# Mutations in a nanobody designed against a PTS subunit IIA

The target was subunit IIA of a lactose/cellobiose transporter from Bacillota, part of the bacterial phosphotransferase system (PTS) that couples sugar uptake to phosphorylation. The site was a mostly helical surface with an adjoining loop. All structures, contacts and binding effects described here were predicted by computation, and none was measured in a laboratory.

Target sequence: MSEKVVQSAMAIILHAGDARVACKEALDAIAESDFVRAEEKLKEAQGKITEAHKVQTDAIQGETRGEESEYSLLFAHAQDTLMTIYSEINIAKQMFKIMKAFNARLAALEK

Starting nanobody sequence: QVQLQESGGGVVGPGGSLRLACAFSGRTSGIYEKAWFRQTPGEERDFVAAIHSGIGLTSYGDFVEGRFTITRDNAKNTVNLQMNFLKPEDTADYYCAAYDRGSGRIAYNYWGQGTQVTVSS

Here is the predicted structure of the unmutated complex.
């Protein structure tokens, strides 16, 4: 397994992990009805997952240019990690929309 | 095997637009990522854009600068490249490509035959 593939896999996992941390912070903010902070953290999570995807695509592009590459369980793990965390971010975005709508209705009832 | 067929190339003036399409057929279930590349004679292929087959995340080459948009239509098994504000330097053969995780290599494994885009000055 090439050192370059290993470094790319680790970078993907790092960026995706950072996205997951921001996503969790967004969910915590949603739970506290802090929708300004939640939106900021969702944007941060999206930026980090986009960075992970770019590393993955750059790695595939580099290997295509005639560099030898072999199947890598670590790289496959990194790709699956990216997909899983992106799915979590998408669910969190839907929760944000739902909770904003519910909060507005609850505020109206409390008046 | 996966077969890729490009279409939509042609001749346009500077500032014009073109929409390229890539139709995928055959055994497509292992395709993880789809991409567009371009090539001028005597040069290596340049990366244009990529899209993740399942989740739709996209990446672009630096020279694109927001002028091109890659999209997918999973129902039609196509990937499209909307090209706006075309410049003479965008003149090239455009190739679609696919990365198949099941191939055992980390590389774009399948390539189309190409479609020519010419931006006349």
């Amino acid at each position: 397994m090439s050192e370059k593939v290993v470094q790319s896999a680790m970078a993907i996992i790092l960026h995706a992990g950072d996205a997951r941390v921001a996503c969790k912070e967004a969910l915590d903010a949603i739970a506290e009805s802090d929708f300004v902070r939640a939106e900021e953290k969702l944007k941060e999570a999206q930026g980090k997952i986009t960075e992970a995807h770019k590393v993955q695509t750059d790695a595939i592009q580099g290997e295509t240019r005639g560099e030898e590459s072999e199947y890598s369980l670590l790289f496959a793990h990194a790709q699956d990690t990216l997909m899983t965390i992106y799915s979590e971010i998408n669910i969190a975005k839907q929760m944000f929309k739902i909770m904003k709508a519910f909060n507005a209705r609850l505020a109206a009832l409390e008046k | 095997q996966v077969q890729l067929q490009e279409s939509g190339g042609g001749v346009v003036g500077p500032g014009g637009s073109l929409r390229l399409a890539c139709a995928f057929s055959g055994r497509t279930s292992g395709i993880y990522e789809k991409a567009w590349f371009r090539q001028t004679p005597g040069e290596e292929r340049d990366f244009v854009a990529a899209i993740h087959s399942g989740i739709g995340l996209t990446s672009y080459g630096d020279f694109v600068e927001g002028r091109f948009t890659i999209t997918r239509d999973n129902a039609k098994n196509t990937v499209n490249l909307q090209m706006n504000f075309l410049k003479p330097e965008d003149t090239a053969d455009y190739y679609c490509a696919a990365y198949d995780r099941g191939s055992g290599r980390i590389a774009y494994n399948y390539w189309g035959q190409g479609t020519q885009v010419t931006v006349s000055s």

Residues are numbered sequentially along each chain, without an antibody numbering scheme. In the starting model, the nanobody's CDR1 and CDR2 loops lay over target H53, Q56, T57, Q79, M83 and Y86. CDR3 reached from target I60 and T64 to Y71, F75 and D80, while framework residues met T57, Q61 and T64. Each variant was made from the parent sequence, meaning the best design up to that point, and compared with it.

## R to K at position 105

With R changed to K at position 105 in CDR3, the variant was about as likely to bind as the parent sequence, by the model. The arginine had only grazed target E68 and S69, whereas the lysine lay against E68 and formed a salt bridge with it. Exposed ion pairs compete with water, which may explain the lack of benefit. The mutation was not kept.

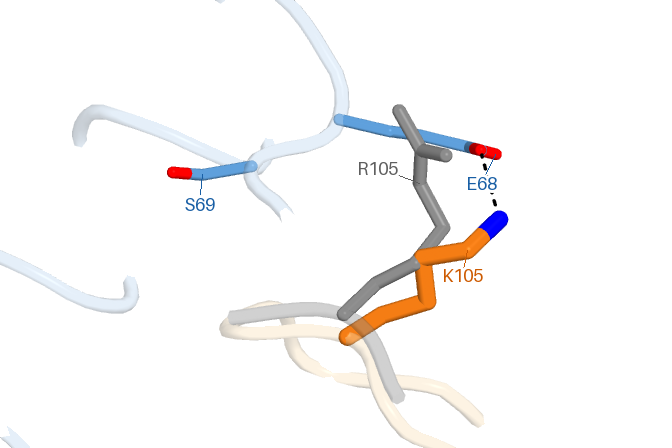
R to K at position 105 near target E68 and S69, with the old side chain in gray, the new one in orange and target residues in blue. Throughout, dashed lines are the polar contacts of just the one model drawn; the text counts only contacts that most of the models share.

## T to L at position 58, G to N at position 104 and Y to I at position 108

Together, T to L at position 58, G to N at position 104 and Y to I at position 108 made binding far less likely in the model. In the parent sequence, CDR2 residue T58 had brushed target H53. In CDR3, G104 had shared a backbone hydrogen bond with target Y71, and Y108 had rested on target I60 while its backbone bonded to T64. The variant could not be placed reliably on the target, and the loss could not be assigned to any one mutation. All three were discarded.

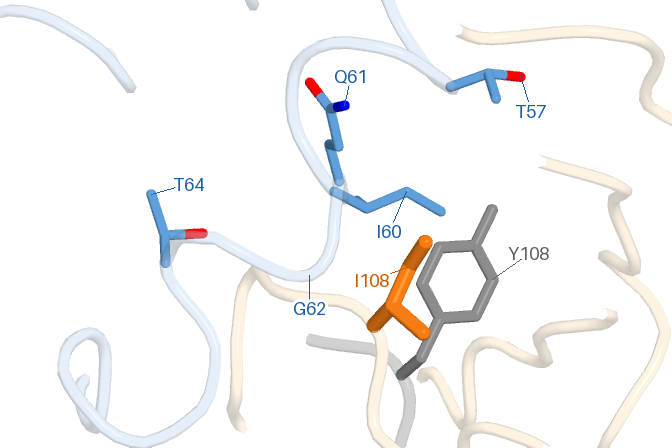
Y to I at position 108, with target T57, I60, Q61, G62 and T64.

## R to H at position 105

R to H at position 105 left the modelled likelihood of binding essentially unchanged. Histidine replaced the arginine's marginal contacts with a hydrogen bond to the backbone of target S69. As with lysine, a new polar contact here brought no advantage, suggesting that the position contributed little. R105 stayed.

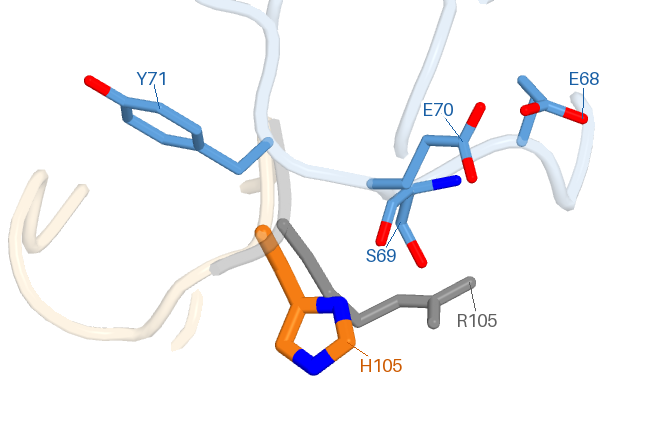
R to H at position 105, with target E68, S69, E70 and Y71.

## Y to H at position 32

The model rated Y to H at position 32, in CDR1, about as likely to bind as the parent sequence. The tyrosine had lain against target Q79 and M83 and hydrogen-bonded to the Q79 backbone. The smaller histidine ring still met M83 but bonded to target Q56 instead, so one polar partner may simply have compensated for another. Y32 was retained.

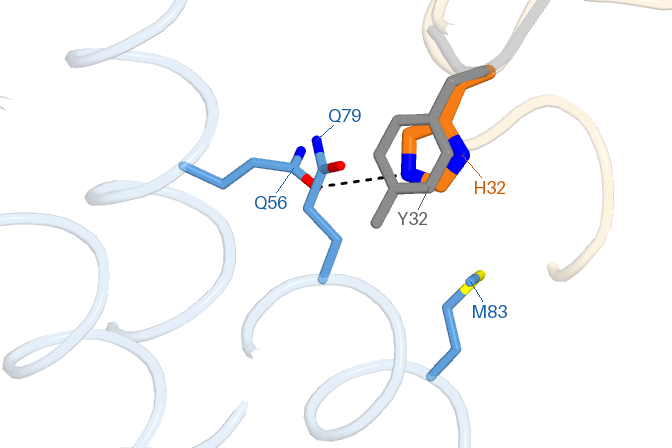
Y to H at position 32, with target Q56, Q79 and M83.

## I to T at position 106

I to T at position 106 made binding neither more nor less likely, by the model. This CDR3 isoleucine had sat against the hydrophobic target residues V5, I60 and F75. Threonine kept only F75 of these but hydrogen-bonded to the backbone of target E70, and binder Y108 gained a backbone bond with I60. The polar gains plausibly offset the lost packing. The parent sequence was unchanged.

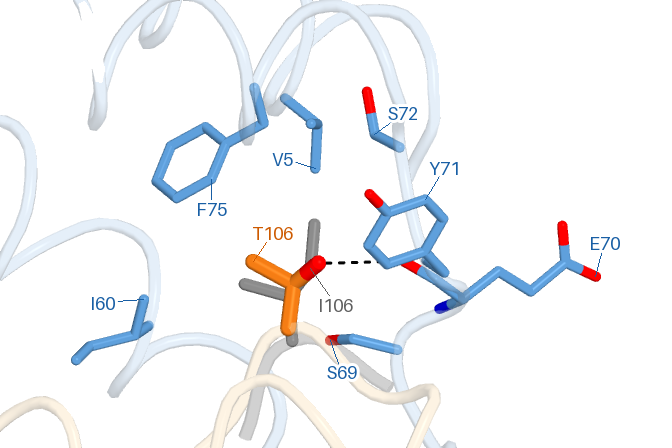
I to T at position 106, with target V5, I60, E70, F75 and neighbouring loop residues.

## G to M at position 104

After G to M at position 104, the predicted chance of binding stayed about level. The glycine's backbone hydrogen bond with target Y71 disappeared, and methionine found no lasting contact. That bond therefore appeared dispensable. The mutation was not carried forward.

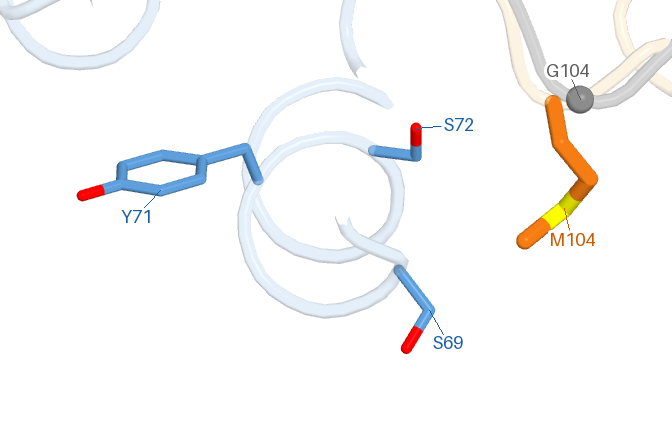
G to M at position 104, with target S69, Y71 and S72.

## A to V at position 50

A to V at position 50, in CDR2, had no appreciable effect on how likely the model considered binding. Alanine had scarcely reached target H53 and T57. The larger valine pressed against T57, but binder E33 lost its hydrogen bond to the same residue, and the two effects may have cancelled. A50 remained.

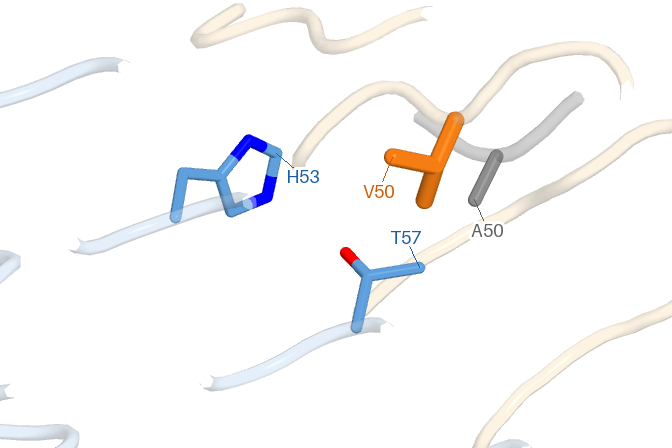
A to V at position 50, with target H53 and T57.

## L to R at position 57

The variant with L to R at position 57 was less likely to bind, by the model. The CDR2 leucine had nestled against the rings of target H53 and Y86, and no dependable bound arrangement emerged with arginine. A long, charged side chain probably suited this spot poorly, since burying its charge would be costly. The mutation was rejected.

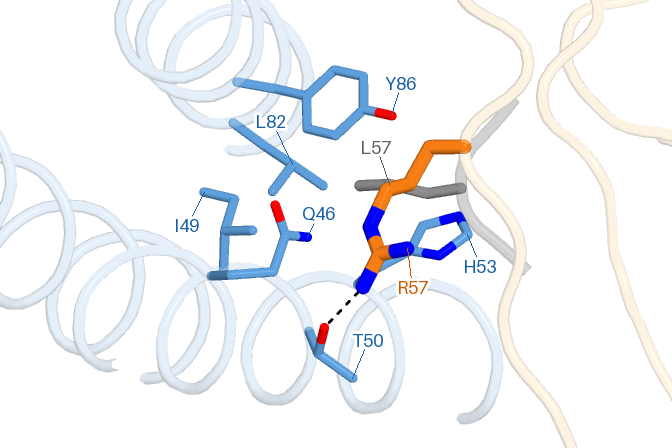
L to R at position 57, with target I49, H53, L82, Y86 and their neighbours.

## R to Y at position 101

R to Y at position 101, in CDR3, lowered the predicted likelihood of binding. The arginine had contacted target A76, hydrogen-bonded to Q79 and formed a salt bridge with D80. The variant's position on the target was uncertain. Tyrosine offers bulk and a hydroxyl but no positive charge, so loss of the D80 pairing was a plausible cause. R101 was kept.

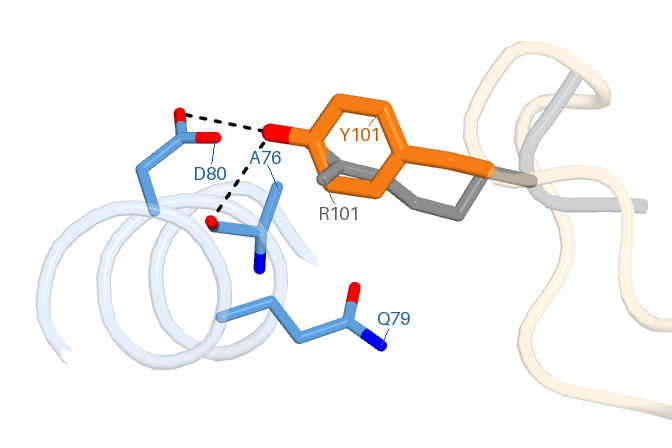
R to Y at position 101, with target A76, Q79 and D80.

## Y to L at position 108

Mutating Y to L at position 108 made the nanobody far less likely to bind in the model. No reliable complex was obtained to show what became of the contacts with target I60 and T64. Leucine is hydrophobic but lacks tyrosine's broad, flat ring, so hydrophobicity alone seemed insufficient. Since the T64 hydrogen bond came from the binder's backbone, any effect on it would have been indirect. The variant was dropped.

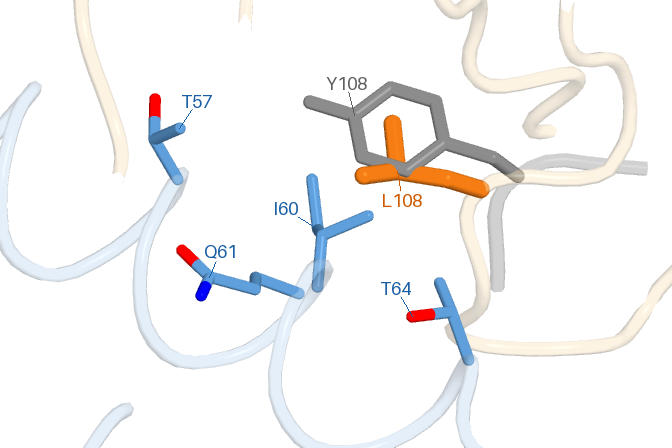
Y to L at position 108, with target T57, I60, Q61 and T64.

## R to S at position 101

By the model, R to S at position 101 made binding less likely. The variant had no well-defined placement, and serine is short and uncharged, a poor substitute for arginine's reach to target Q79 and D80. Both a large and a small neutral residue had now fallen short, pointing to a need for arginine's charge or hydrogen-bonding geometry. The parent sequence stood.

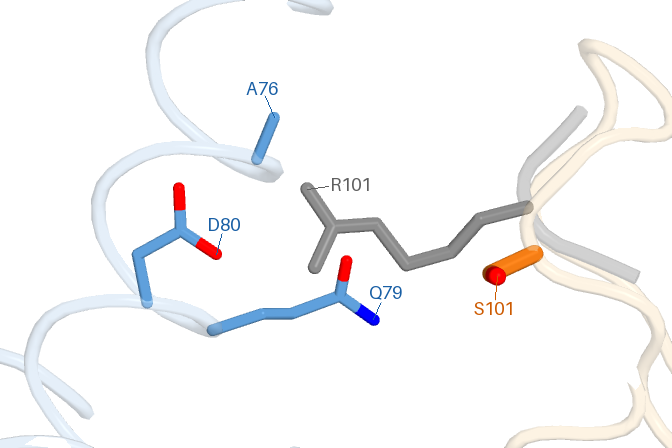
R to S at position 101, with target A76, Q79 and D80.

## Y to K at position 108

Binding was predicted to be far less likely with Y to K at position 108. Again the model could not settle on a complex. Lysine put a flexible, charged chain where a ring had covered hydrophobic target I60. Given the similar result with uncharged leucine, the missing ring was a better shared explanation than the added charge. Y108 was left in place.

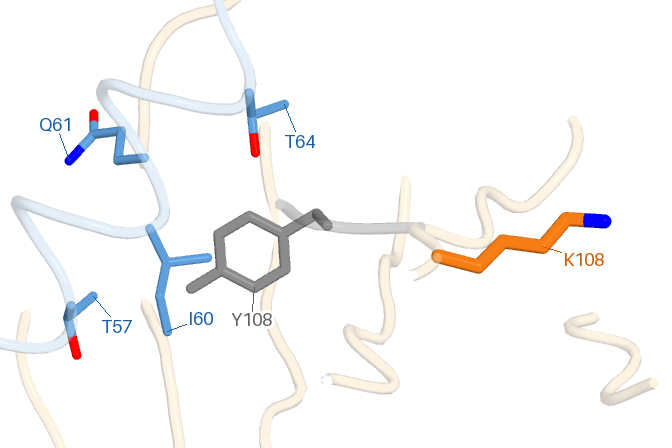
Y to K at position 108, with the variant laid onto the parent sequence's pose beside target T57, I60, Q61 and T64.

## S to N at position 59

S to N at position 59, in CDR2, gave a variant that was more likely to bind, by the model. Serine had touched and hydrogen-bonded to target H53. Asparagine preserved those interactions, added a hydrogen bond to target T57 and also met K54. Its longer side chain, whose amide both donates and accepts hydrogen bonds, appeared able to bridge successive turns of the helix. This variant became the parent sequence.

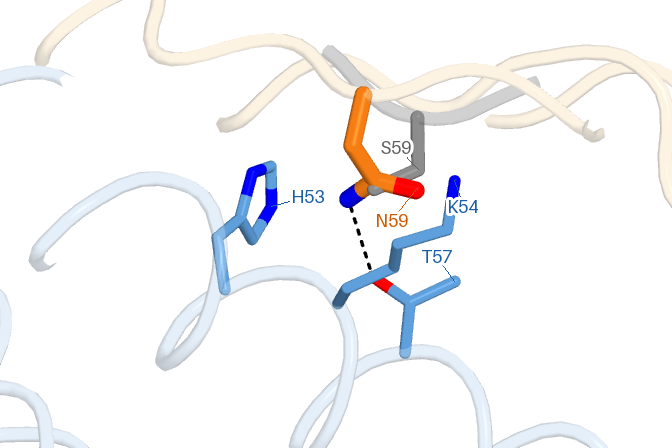
S to N at position 59, with target H53, K54 and T57.

## G to H at position 104

The model judged G to H at position 104 no more or less likely to bind than the new parent sequence. The backbone hydrogen bond with target Y71 persisted, and the histidine side chain added no contact. Alongside the methionine result, this suggested that larger residues were tolerated here without being useful. G104 was retained.

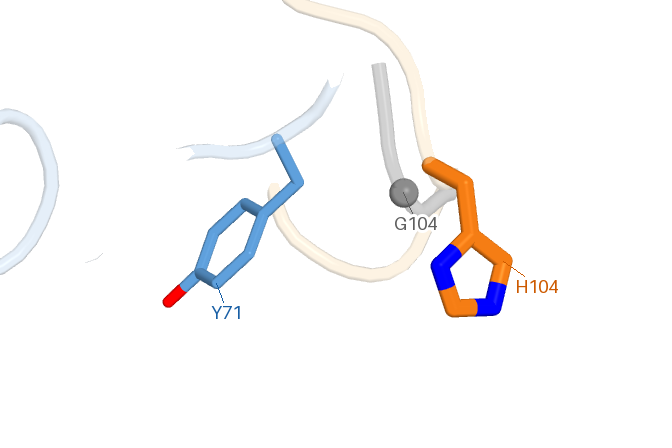
G to H at position 104, with target Y71.

## H to N at position 52

With H to N at position 52, in CDR2, binding became more likely in the model. Histidine had leaned on target M83, whereas asparagine only skimmed M83 and H53. The gains arose in CDR3, where binder R105 formed a salt bridge with target E63 and binder A107 came against the same residue. The local contacts did not explain the improvement, although the smaller side chain may have let the nanobody settle differently. The mutation joined N59 in the parent sequence.

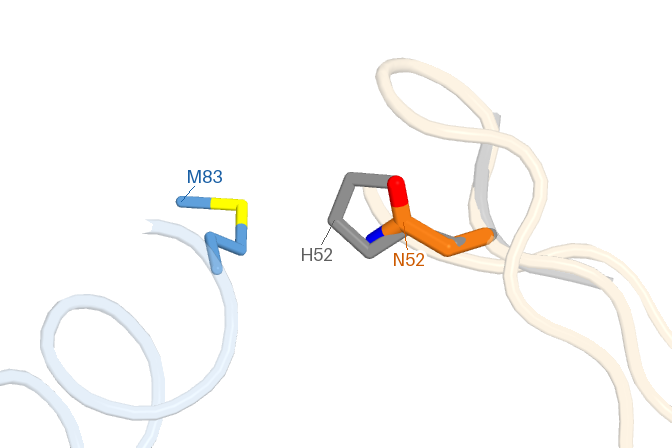
H to N at position 52, with target M83.

## G to S at position 30, I to L at position 55 and Y to F at position 108

The combination of G to S at position 30, I to L at position 55 and Y to F at position 108 was more likely to bind, by the model. Position 30, in CDR1, made no persistent target contact with either residue. In CDR2, L55 kept the isoleucine's contacts with target M83 and Y86 and extended to S87, while binder N52 and L57 closed onto M83.

In this parent sequence, Y108 had rested on target I60 and Q61. F108 stayed on I60, no longer met Q61, and restored the backbone hydrogen bond to T64 seen at the start. Phenylalanine preserved the ring that leucine and lysine lacked, and the tyrosine hydroxyl appeared unnecessary in this setting. No mutation could be credited individually, and all three were carried forward.

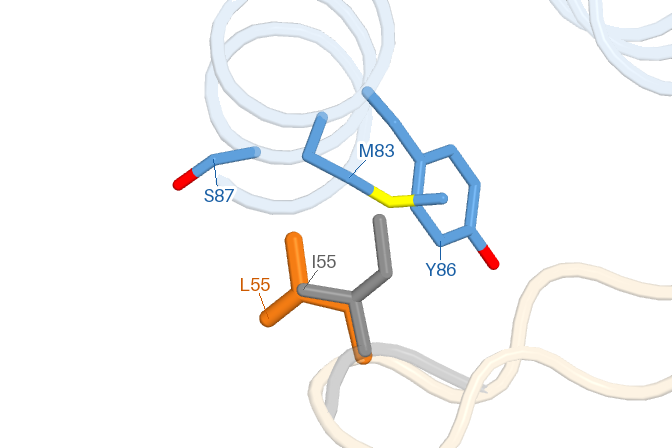
I to L at position 55, with target M83, Y86 and S87.

## Y to T at position 99

Y to T at position 99, in CDR3, left the nanobody far less likely to bind according to the model. The tyrosine had covered target I60 and hydrogen-bonded to Q79, but the short threonine hardly reached I60 and lost Q79. Other binder residues shifted as well. Y32 lost its bond to the Q79 backbone and met Q56, F37 moved from Q61 to T64, and N52 moved from M83 to H53. These changes suggested that Y99 had helped hold the wider interface in register. The mutation was discarded.

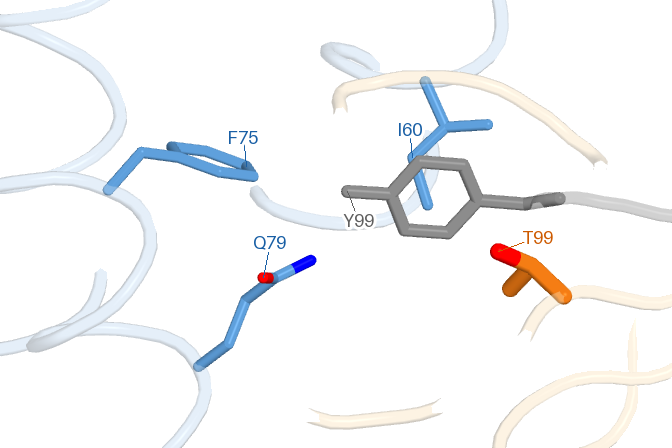
Y to T at position 99, with target I60, F75 and Q79.

## The resulting design

The best design carried S30, N52, L55, N59 and F108. By the model, it was far more likely to bind than the starting nanobody, although confidence in its predicted interface was only moderate.

Best sequence: QVQLQESGGGVVGPGGSLRLACAFSGRTSSIYEKAWFRQTPGEERDFVAAINSGLGLTNYGDFVEGRFTITRDNAKNTVNLQMNFLKPEDTADYYCAAYDRGSGRIAFNYWGQGTQVTVSS

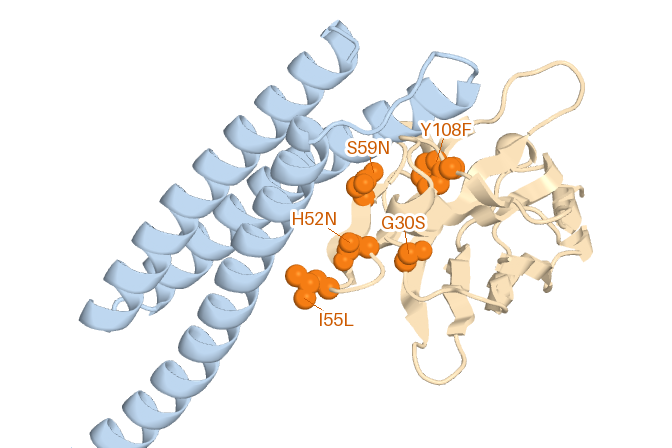
The whole final complex, with the target in pale blue, the binder in pale orange and side chains that differ from the start as orange spheres.

## What the predictions favored at this site

The predictions favored aromatic binder residues around target I60: tyrosine at position 99, which also reached Q79, and phenylalanine or tyrosine at position 108. They also favored arginine at position 101 opposite target D80, and leucine at position 57 against H53 and Y86. Asparagine was preferred at position 59, where it bridged target H53 and T57, and at position 52, for less clear reasons. L55 fitted against target M83, Y86 and S87, but was tested only in combination. Binder E33 and framework residues F37, F47 and W111 also supported the modelled interface, though they were never mutated.

Binder positions 32, 50, 104, 105 and 106 tolerated the single mutations tried, but new contacts there brought no predicted gain. The changes to avoid, by the model, were losing the ring at position 99 or 108, replacing R101 with a neutral residue, and putting a charged side chain such as arginine at position 57.